# Shaping a nanobody against a BON domain-containing protein

The starting design was a 118-residue nanobody that lay across the β-strands of a BON domain-containing protein from Anaerolineae. All structures and outcomes here came from computational prediction and assessment of the interface, not from measurement.

Target sequence: METNEYPNVYQIHIKGHLDEHRMRWFEGFTVLQHQNGETIISGEMDQAALHGVLNRIRDLGMVIISVKCLVIKGKSNTNGDSLGEPYE

Starting nanobody: QVQLVESGGGLVQPGGSLRLSCVDSRSTSDYSNRNWYRQAPGKERELVAALIVGQPPYYADSVKGRFTISRDNAKNTVYLQMRDLKPEDTAVYYCNLDLLFSDEPDPWGQGTQVTVSS

The predicted pose of the binder on its target:
């Protein structure tokens, strides 16, 4: 069933970069590392996942610049569509 | 500063198709989310479709299955392919970038009118 519930995409902006070992803490999320020395961790998160990610950032001692919630529904389509491809 | 130019709007009959284009003249980096909004007279602007970095494309429920958002990196262009258009799709359509690592204001285009009427 496709719901009109809003599993939100969060983008968490932090100072610094993650090395290979720290990247494993965020498996399943997209990690964007900018040449200005900042990182965004992005992905679909319910509240439990969001708090888990924030706790991991805290445990790594990294500074959070901002947390942004996009009003975007990420979904897994069980009708056979490929995830992330436009369907015509 | 970033300038966005929308095109492709027009008058179309119900059931018809249009493809909107949004050209980013500054060739903004890959670190941006690309959004299409629309605003009908007397209504609030609503998000219609988005390309979010690292995510599947987003579509509002009212347009799912009829609209497709896509990108041509070589042309710095984002498209909104609209099929099976309905009168309720009548609106000014705007493209917008969400600049992930920039403190500059998020740029907006001037809008392109789409009118669906018999």
């Amino acid at each position: 069933m496709e719901t009109n519930e809003y599993p939100n995409v969060y983008q968490i902006h932090i100072k610094g970069h993650l090395d290979e070992h720290r990247m494993r803490w965020f498996e399943g999320f997209t990690v964007l590392q900018h040449q200005n020395g900042e990182t965004i961790i992005s992905g679909e998160m319910d509240q439990a996942a969001l708090h888990g990610v924030l706790n991991r950032i805290r445990d790594l001692g990294m500074v959070i610049i901002s947390v942004k919630c996009l009003v975007i529904k990420g979904k897994s389509n069980t009708n056979g569509d490929s995830l992330g491809e436009p369907y015509e | 500063q970033v300038q966005l130019v929308e095109s492709g709007g027009g008058l179309v009959q119900p059931g018809g198709s249009l493809r909107l284009s949004c050209v980013d003249s500054r060739s903004t980096s890959d670190y941006s989310n690309r959004n299409w909004y629309r605003q009908a007279p007397g209504k609030e602007r609503e998000l219609v479709a988005a390309l979010i970095v690292g995510q599947p494309p987003y579509y509002a429920d009212s347009v799912k299955g009829r609209f497709t958002i896509s990108r041509d990196n070589a042309k710095n262009t984002v498209y909104l392919q609209m099929r099976d258009l309905k009168p309720e799709d009548t609106a000014v359509y705007y493209c917008n970038l969400d600049l992930l690592f920039s403190d500059e204001p998020d740029p907006w285009g001037q809008g392109t009118q789409v009118t669906v009427s018999s």

Residues are numbered sequentially along each chain, not by an antibody scheme. In CDR1, Tyr31 packed on target Leu32 and His34, and Asn33 hydrogen-bonded to target Gln11. CDR2 stretched from target Thr30 to Ile72 and Lys73. In CDR3, Asp98 formed a salt bridge with target Lys68, while Leu100 and Phe101 rested on target Ile40.

Each mutant was built from, and compared with, the best design so far, called the parent sequence. All changes were in the nanobody.

## CDR2 and CDR3 across the strands

Mutant 1 combined I52T, G54N and F101L. Ile52 had packed on target Leu70, the Gly54 backbone had bonded to target Thr30, and Phe101 had covered target His13, Leu32, His34, Glu38, Thr39 and Ile40. It ranked far worse, with no reliable placement on the target. Shrinking two hydrophobic side chains may have cost too much packing.

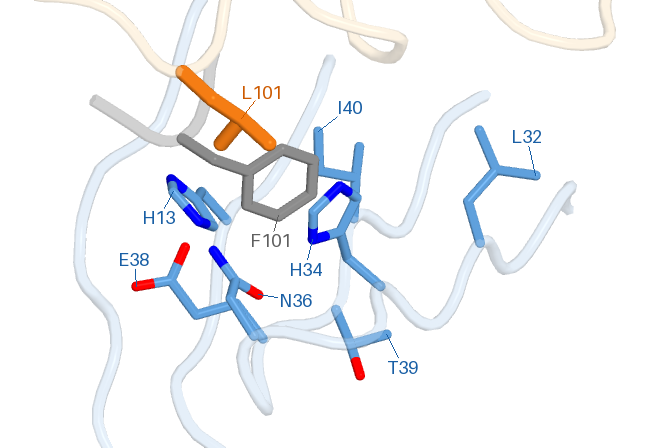
F101L beside target His13, Leu32, His34 and Ile40, with the old side chain gray, the new one orange and target residues blue. The close-ups each come from a single predicted structure, whose polar contacts are dashed; some don't hold up in repeat predictions, and the text doesn't count them.

Mutant 2 carried G54R, D98N and L100P, at residues that had met target Thr30, Lys68 and Ile40, respectively. Computed binding went down, and the pose was uncertain. Asparagine cannot form a salt bridge and proline restricts the backbone, so either could have contributed.

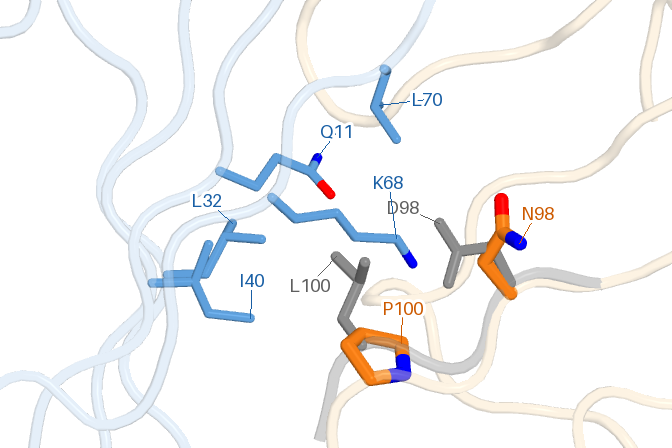
L100P and D98N, laid onto the parent's pose, near target Ile40 and Lys68.

Mutant 3 made Y31F, Y58I and D98E. Besides its packing, Tyr31 had bonded to the backbone of target Gln33; Tyr58 had lain on target Ile72 and Lys73, and Asp98 had paired with target Lys68. This mutant ranked better and became the parent sequence. Phe31 kept the packing without the bond, Glu98 kept the salt bridge, and Ile58 met target Pro7, Val9 and Val71. The pose shifted, bringing nanobody Leu47 onto target Tyr6 and letting Gln55 bond to target Thr30, which may explain the gain.

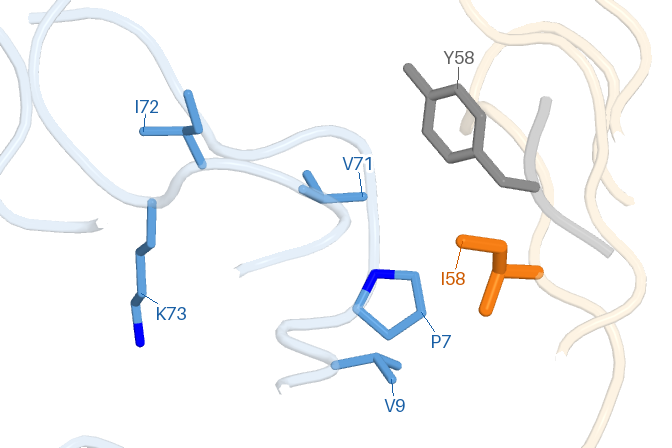
Y58I among target Pro7, Val9, Val71, Ile72 and Lys73.

Mutant 4 introduced Q55T, I58K and L100F. Gln55 had bonded to target Thr30 and Ser42, Ile58 had sat by target Pro7 and Val9, and Leu100 on target Ile40. The changes were predicted to destabilize the complex. Lys58 paired with target Glu44, and Phe100 also reached target Gln11 and Leu32. However, Thr55 only packed, and the shifted pose lost Leu47's hold on target Tyr6, perhaps outweighing those additions.

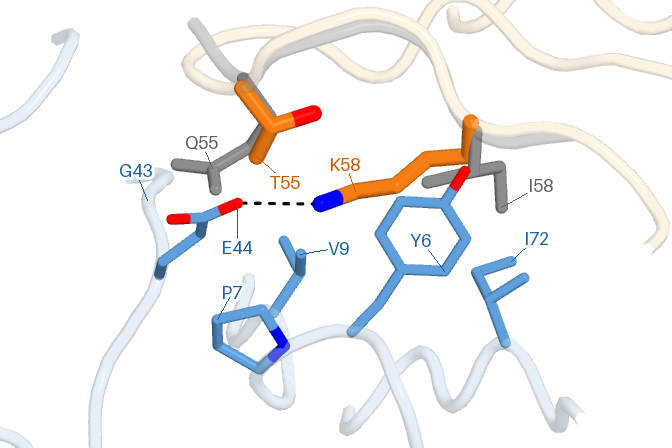
I58K and Q55T near target Tyr6, Val9 and Glu44, with the old binder laid onto the new pose.

## The patch around target Ile40

In mutant 5, N33L, F101E and S102E replaced an asparagine now only grazing target Gln11 and Leu70, the ring over target Ile40, and a serine without steady contact. Computed binding fell sharply, and no dependable pose emerged. Two new acids near target Glu38 may have been repelled.

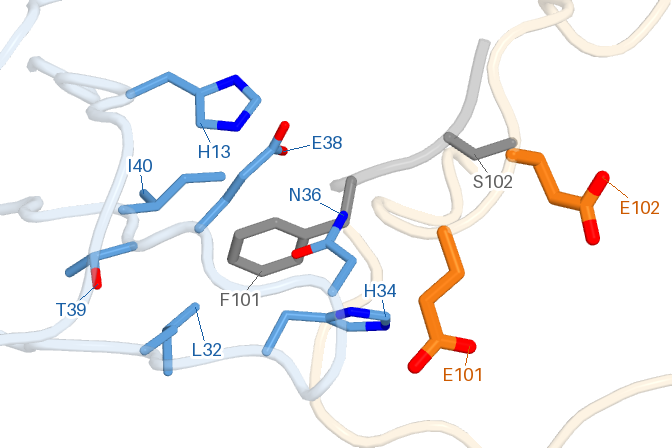
F101E and S102E, laid onto the parent's pose, near target His34, Glu38 and Ile40.

Mutant 6 altered the same three residues with N33H, F101W and S102A. It ranked worse, and its placement was unclear. Tryptophan is aromatic but may have been too bulky for the site.

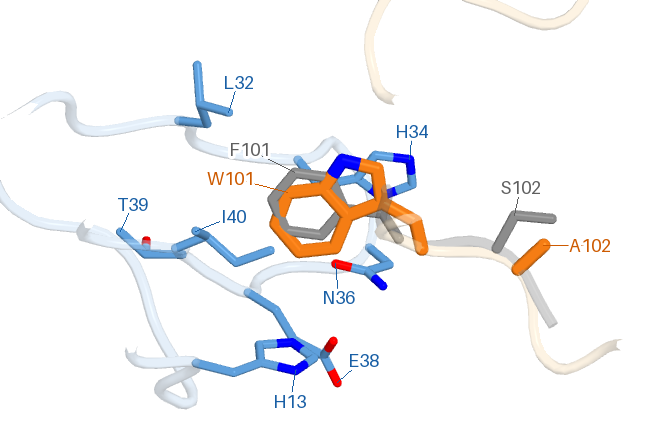
F101W and S102A near target His13, His34 and Ile40.

Mutant 7 combined E98T, L100V and F101V, changing the partner of target Lys68 and both residues on target Ile40. A large destabilization was predicted, with no trustworthy pose. The short, branched replacements probably supplied neither the charge nor the reach.

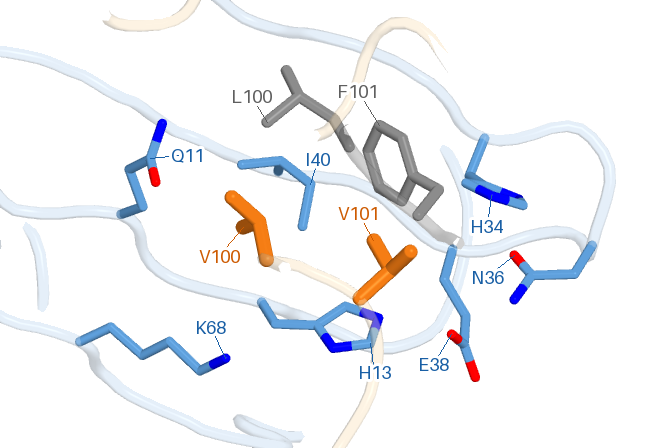
F101V and L100V near target His34, Ile40 and Lys68.

Mutant 8 made I58K, E98I and F101L, at residues that had faced target Val9, Lys68 and the Ile40 patch. Computed binding declined. In a shifted pose, Lys58 paired with target Glu44, but Ile98 merely packed on target Lys68, and Leu101 kept only target His13, His34 and Ile40. Leucine apparently covered less surface than the flat ring.

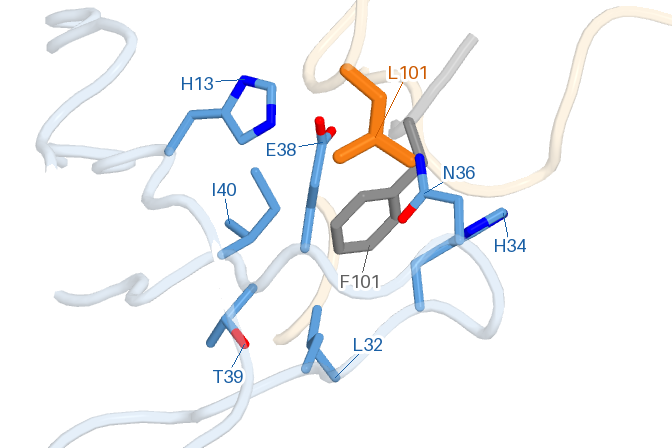
F101L against target His13, His34 and Ile40.

Mutant 9 carried N33T, E98R and F101I, replacing the light touch on target Gln11, the bridge to target Lys68 and the same ring. It ranked below the parent sequence. The pose moved, Thr33 bonded to target Gln11, and Arg98 bonded to the backbone of target Cys69. Those bonds seemingly did not repay placing a positive charge beside Lys68 and losing the ring's contacts with target Leu32, Glu38 and Thr39.

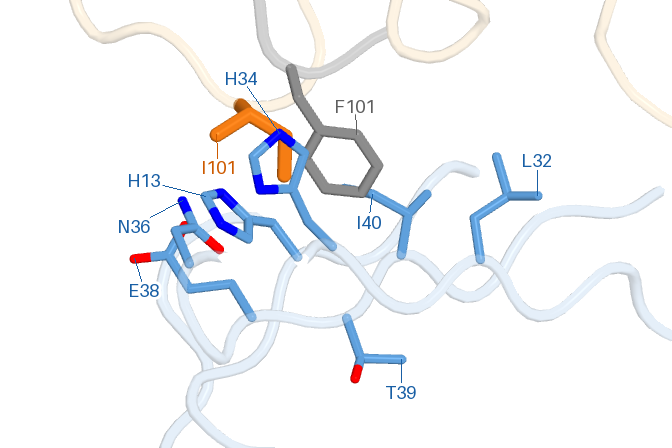
F101I among target His13, Leu32, His34 and Ile40.

Mutant 10 introduced F31Q, E98D and F101H. Both rings had packed on target Leu32 and His34, and Glu98 had paired with target Lys68. It ranked far worse and could not be placed with confidence. The starting design had accommodated Asp98, so the two polar replacements were likelier causes.

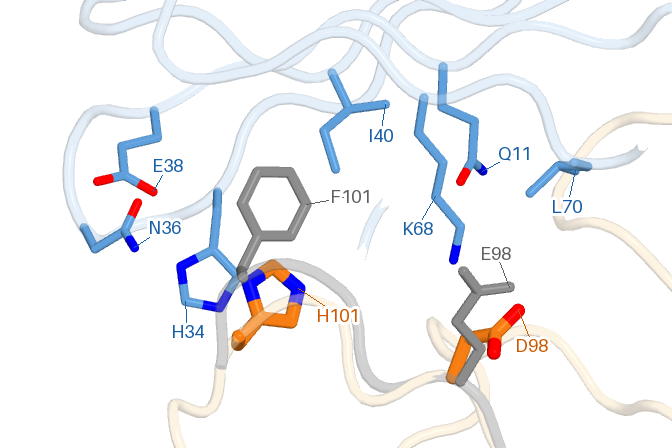
F101H and E98D, laid onto the parent's pose, near target His34, Ile40 and Lys68.

## CDR2 near target Tyr6 and Val9

Mutant 11 made F31Y, V53I and Q55F. Phe31 and Val53 had packed on target Leu32, while Gln55 had bonded to target Thr30 and Ser42. Computed binding went down. Tyr31 and Ile53 kept the same partners, and Phe55 lay on target Val9 and Glu44. Leu47 lost its packing on target Tyr6 as the pose moved, a possible cost.

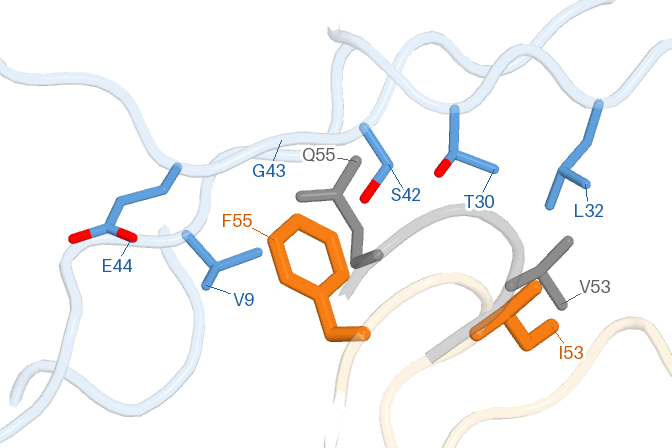
Q55F and V53I near target Val9, Leu32 and Glu44.

Mutant 12 combined F31Y, Q55G and I58Y, at residues that had touched target Leu32, Thr30 and Val9, among others. It was predicted to stabilize the complex and became the parent sequence. Tyr31 packed as before, and Gly55 made little contact. In the new pose, Tyr58 and Ile52 both packed on target Tyr6 and Ile72, and the Val53 backbone bonded to target Ser42, although Leu47 left Tyr6. Glycine may have let CDR2 settle differently, so that losing Gln55's bonds was affordable.

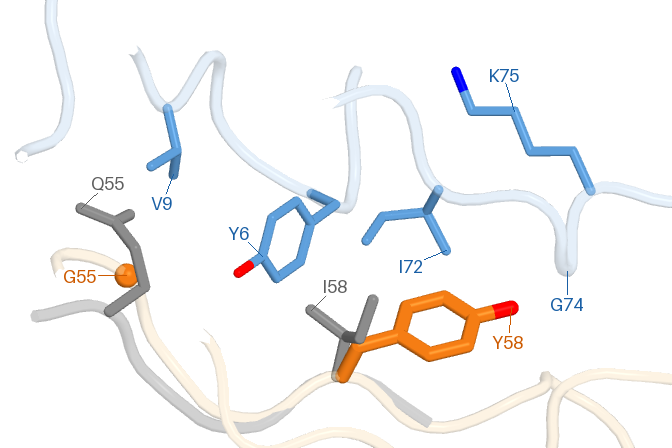
I58Y and Q55G near target Tyr6, Val9 and Ile72, with the old binder laid onto the new pose.

## CDR1 and the rim near target Leu70

Mutant 13 introduced R34K, N35Y and N96Y at positions without steady target contact. It ranked better, and all three changes were carried forward. Of the new residues, only Tyr35 brushed the target, at Leu70. Elsewhere, Asn33 regained its bond to target Gln11 and Glu98 its bridge to target Lys68, suggesting indirect support for the loops.

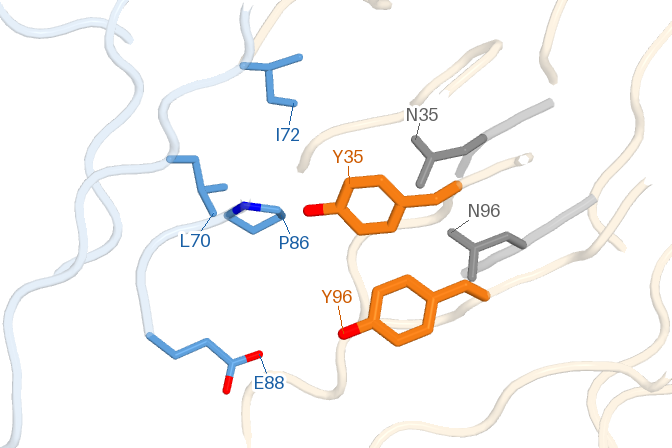
N35Y and N96Y near target Leu70 and Ile72.

Mutant 14 carried Y31L, N33K and I52M. Tyr31 had covered target Leu32 and His34, Asn33 had bonded to target Gln11, and Ile52 had packed on target Tyr6, Leu70 and Ile72. Computed binding dropped steeply. Lys33 kept the bond, but Leu31 lost target His34 and Met52 lost target Ile72. The shifted pose also broke Glu98's salt bridge and Val53's backbone bond to target Gln11, and these losses probably added up.

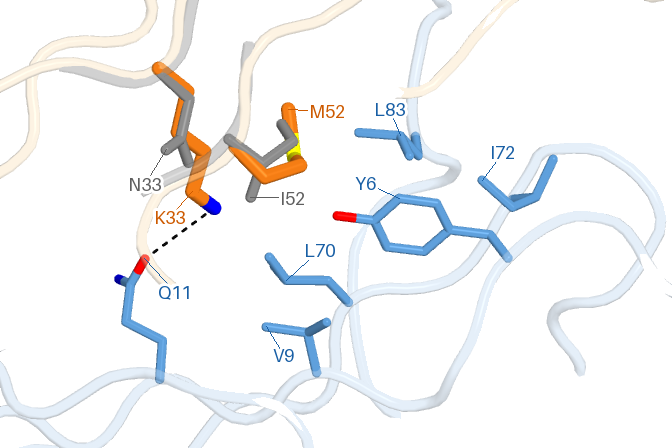
I52M and N33K near target Tyr6, Gln11, Leu70 and Ile72.

Mutant 15 made S29D, S32Y and G55R. Neither serine had held the target, and Gly55 had skimmed target Tyr6 and Val9. It ranked far worse. Asp29 and Tyr32 added little contact, while Arg55 paired with target Glu44. Asn33 and Val53 both lost their bonds to target Gln11, suggesting that the new bridge came at the expense of the central fit.

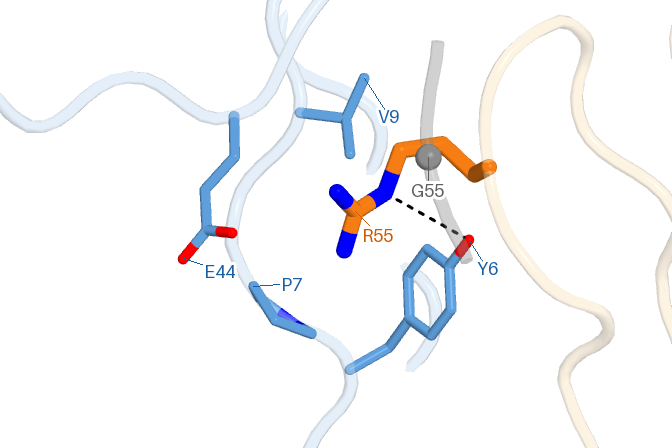
G55R near target Tyr6, Val9 and Glu44.

Mutant 16 combined Y35F, P57F and E98I. Tyr35 and Pro57 had lightly touched target Leu70 and Tyr6, respectively, and Glu98 had paired with target Lys68. The prediction was a less stable complex. Neither phenylalanine found a steady partner, and Ile98 hardly reached the target. Tyr58 gained a bond to target Glu44 as the pose shifted, but losing the salt bridge and some Ile52 packing probably mattered more.

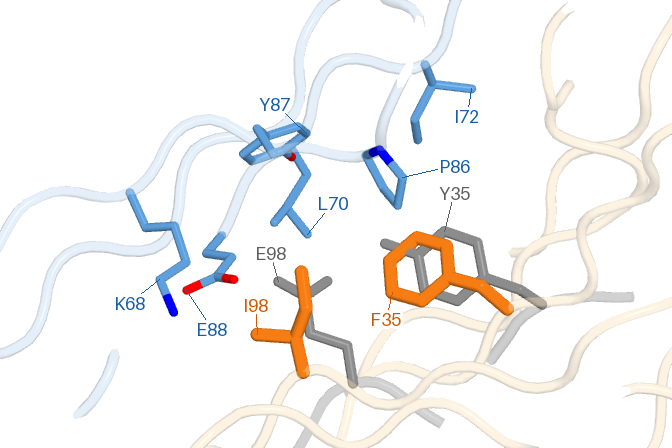
E98I and Y35F near target Lys68 and Leu70.

## The aromatic contacts

Mutant 17 introduced Y31N, Y58A and F101Y. Tyr31 and Phe101 had shared target Leu32 and His34, while Tyr58 had packed on target Tyr6 and Ile72 and bonded to the target Lys73 backbone. Computed binding went far down. In a shifted pose, Tyr101 bonded to the backbones of target Leu32 and Ile40, but Asn31 scarcely made contact and Ala58 kept only target Tyr6. Removing two rings likely outweighed the new bonds.

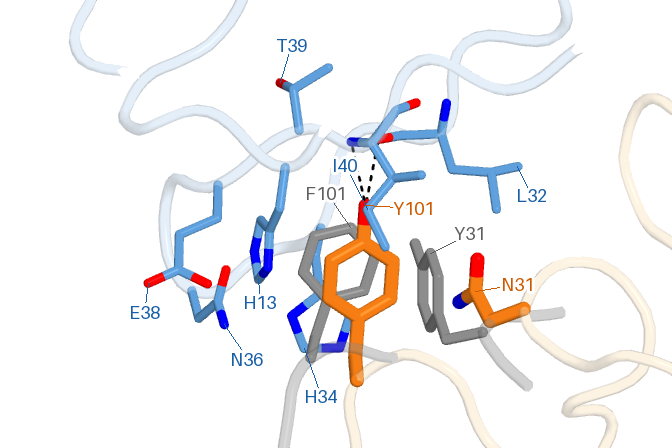
F101Y and Y31N near target Leu32, His34 and Ile40.

Mutant 18 made P56W, Y58H and F101N. Pro56 had packed on target Tyr6, Pro7 and Glu44, with a backbone bond to Tyr6; Tyr58 and Phe101 had sat as just described. It ranked far worse, without a credible pose. The changes plausibly disturbed both ends of the interface at once.

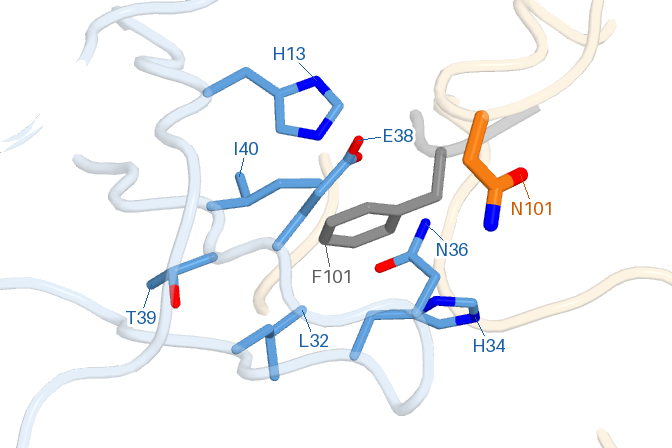
F101N among target His13, Leu32, His34 and Ile40.

## What this target wants from a binder

The best design was mutant 13, which ranked far better than the start and had a moderately confident predicted interface. It retained R34K, N35Y, Q55G, N96Y and D98E, with the original tyrosines restored at 31 and 58.

Final nanobody: QVQLVESGGGLVQPGGSLRLSCVDSRSTSDYSNKYWYRQAPGKERELVAALIVGGPPYYADSVKGRFTISRDNAKNTVYLQMRDLKPEDTAVYYCYLELLFSDEPDPWGQGTQVTVSS

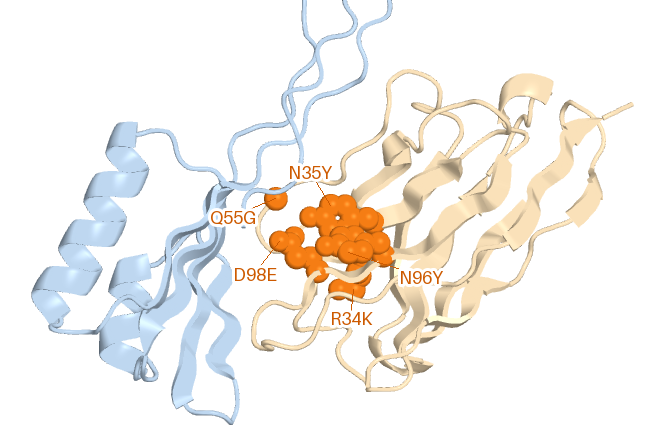
The whole final complex, with the target pale blue, the binder pale orange and side chains differing from the start as orange spheres.

The predictions favored Phe101 on the target patch formed by His13, Leu32, His34 and Ile40, flanked by Leu100 and an aromatic ring at 31. Every mutant replacing Phe101 ranked lower, although each carried other changes too. They also favored an acid at 98 facing target Lys68, and Asn33 bonding to target Gln11. In CDR2, the preferred arrangement had Ile52, Pro56 and Tyr58 packed around target Tyr6, Val53 making backbone bonds to target Gln11 and Ser42, and glycine at 55.

The predictions argued against shrinking the aromatic contacts, making position 101 polar, or removing the negative charge at 98. Mutants that gained a salt bridge to target Glu44 while giving up established contacts also ranked lower.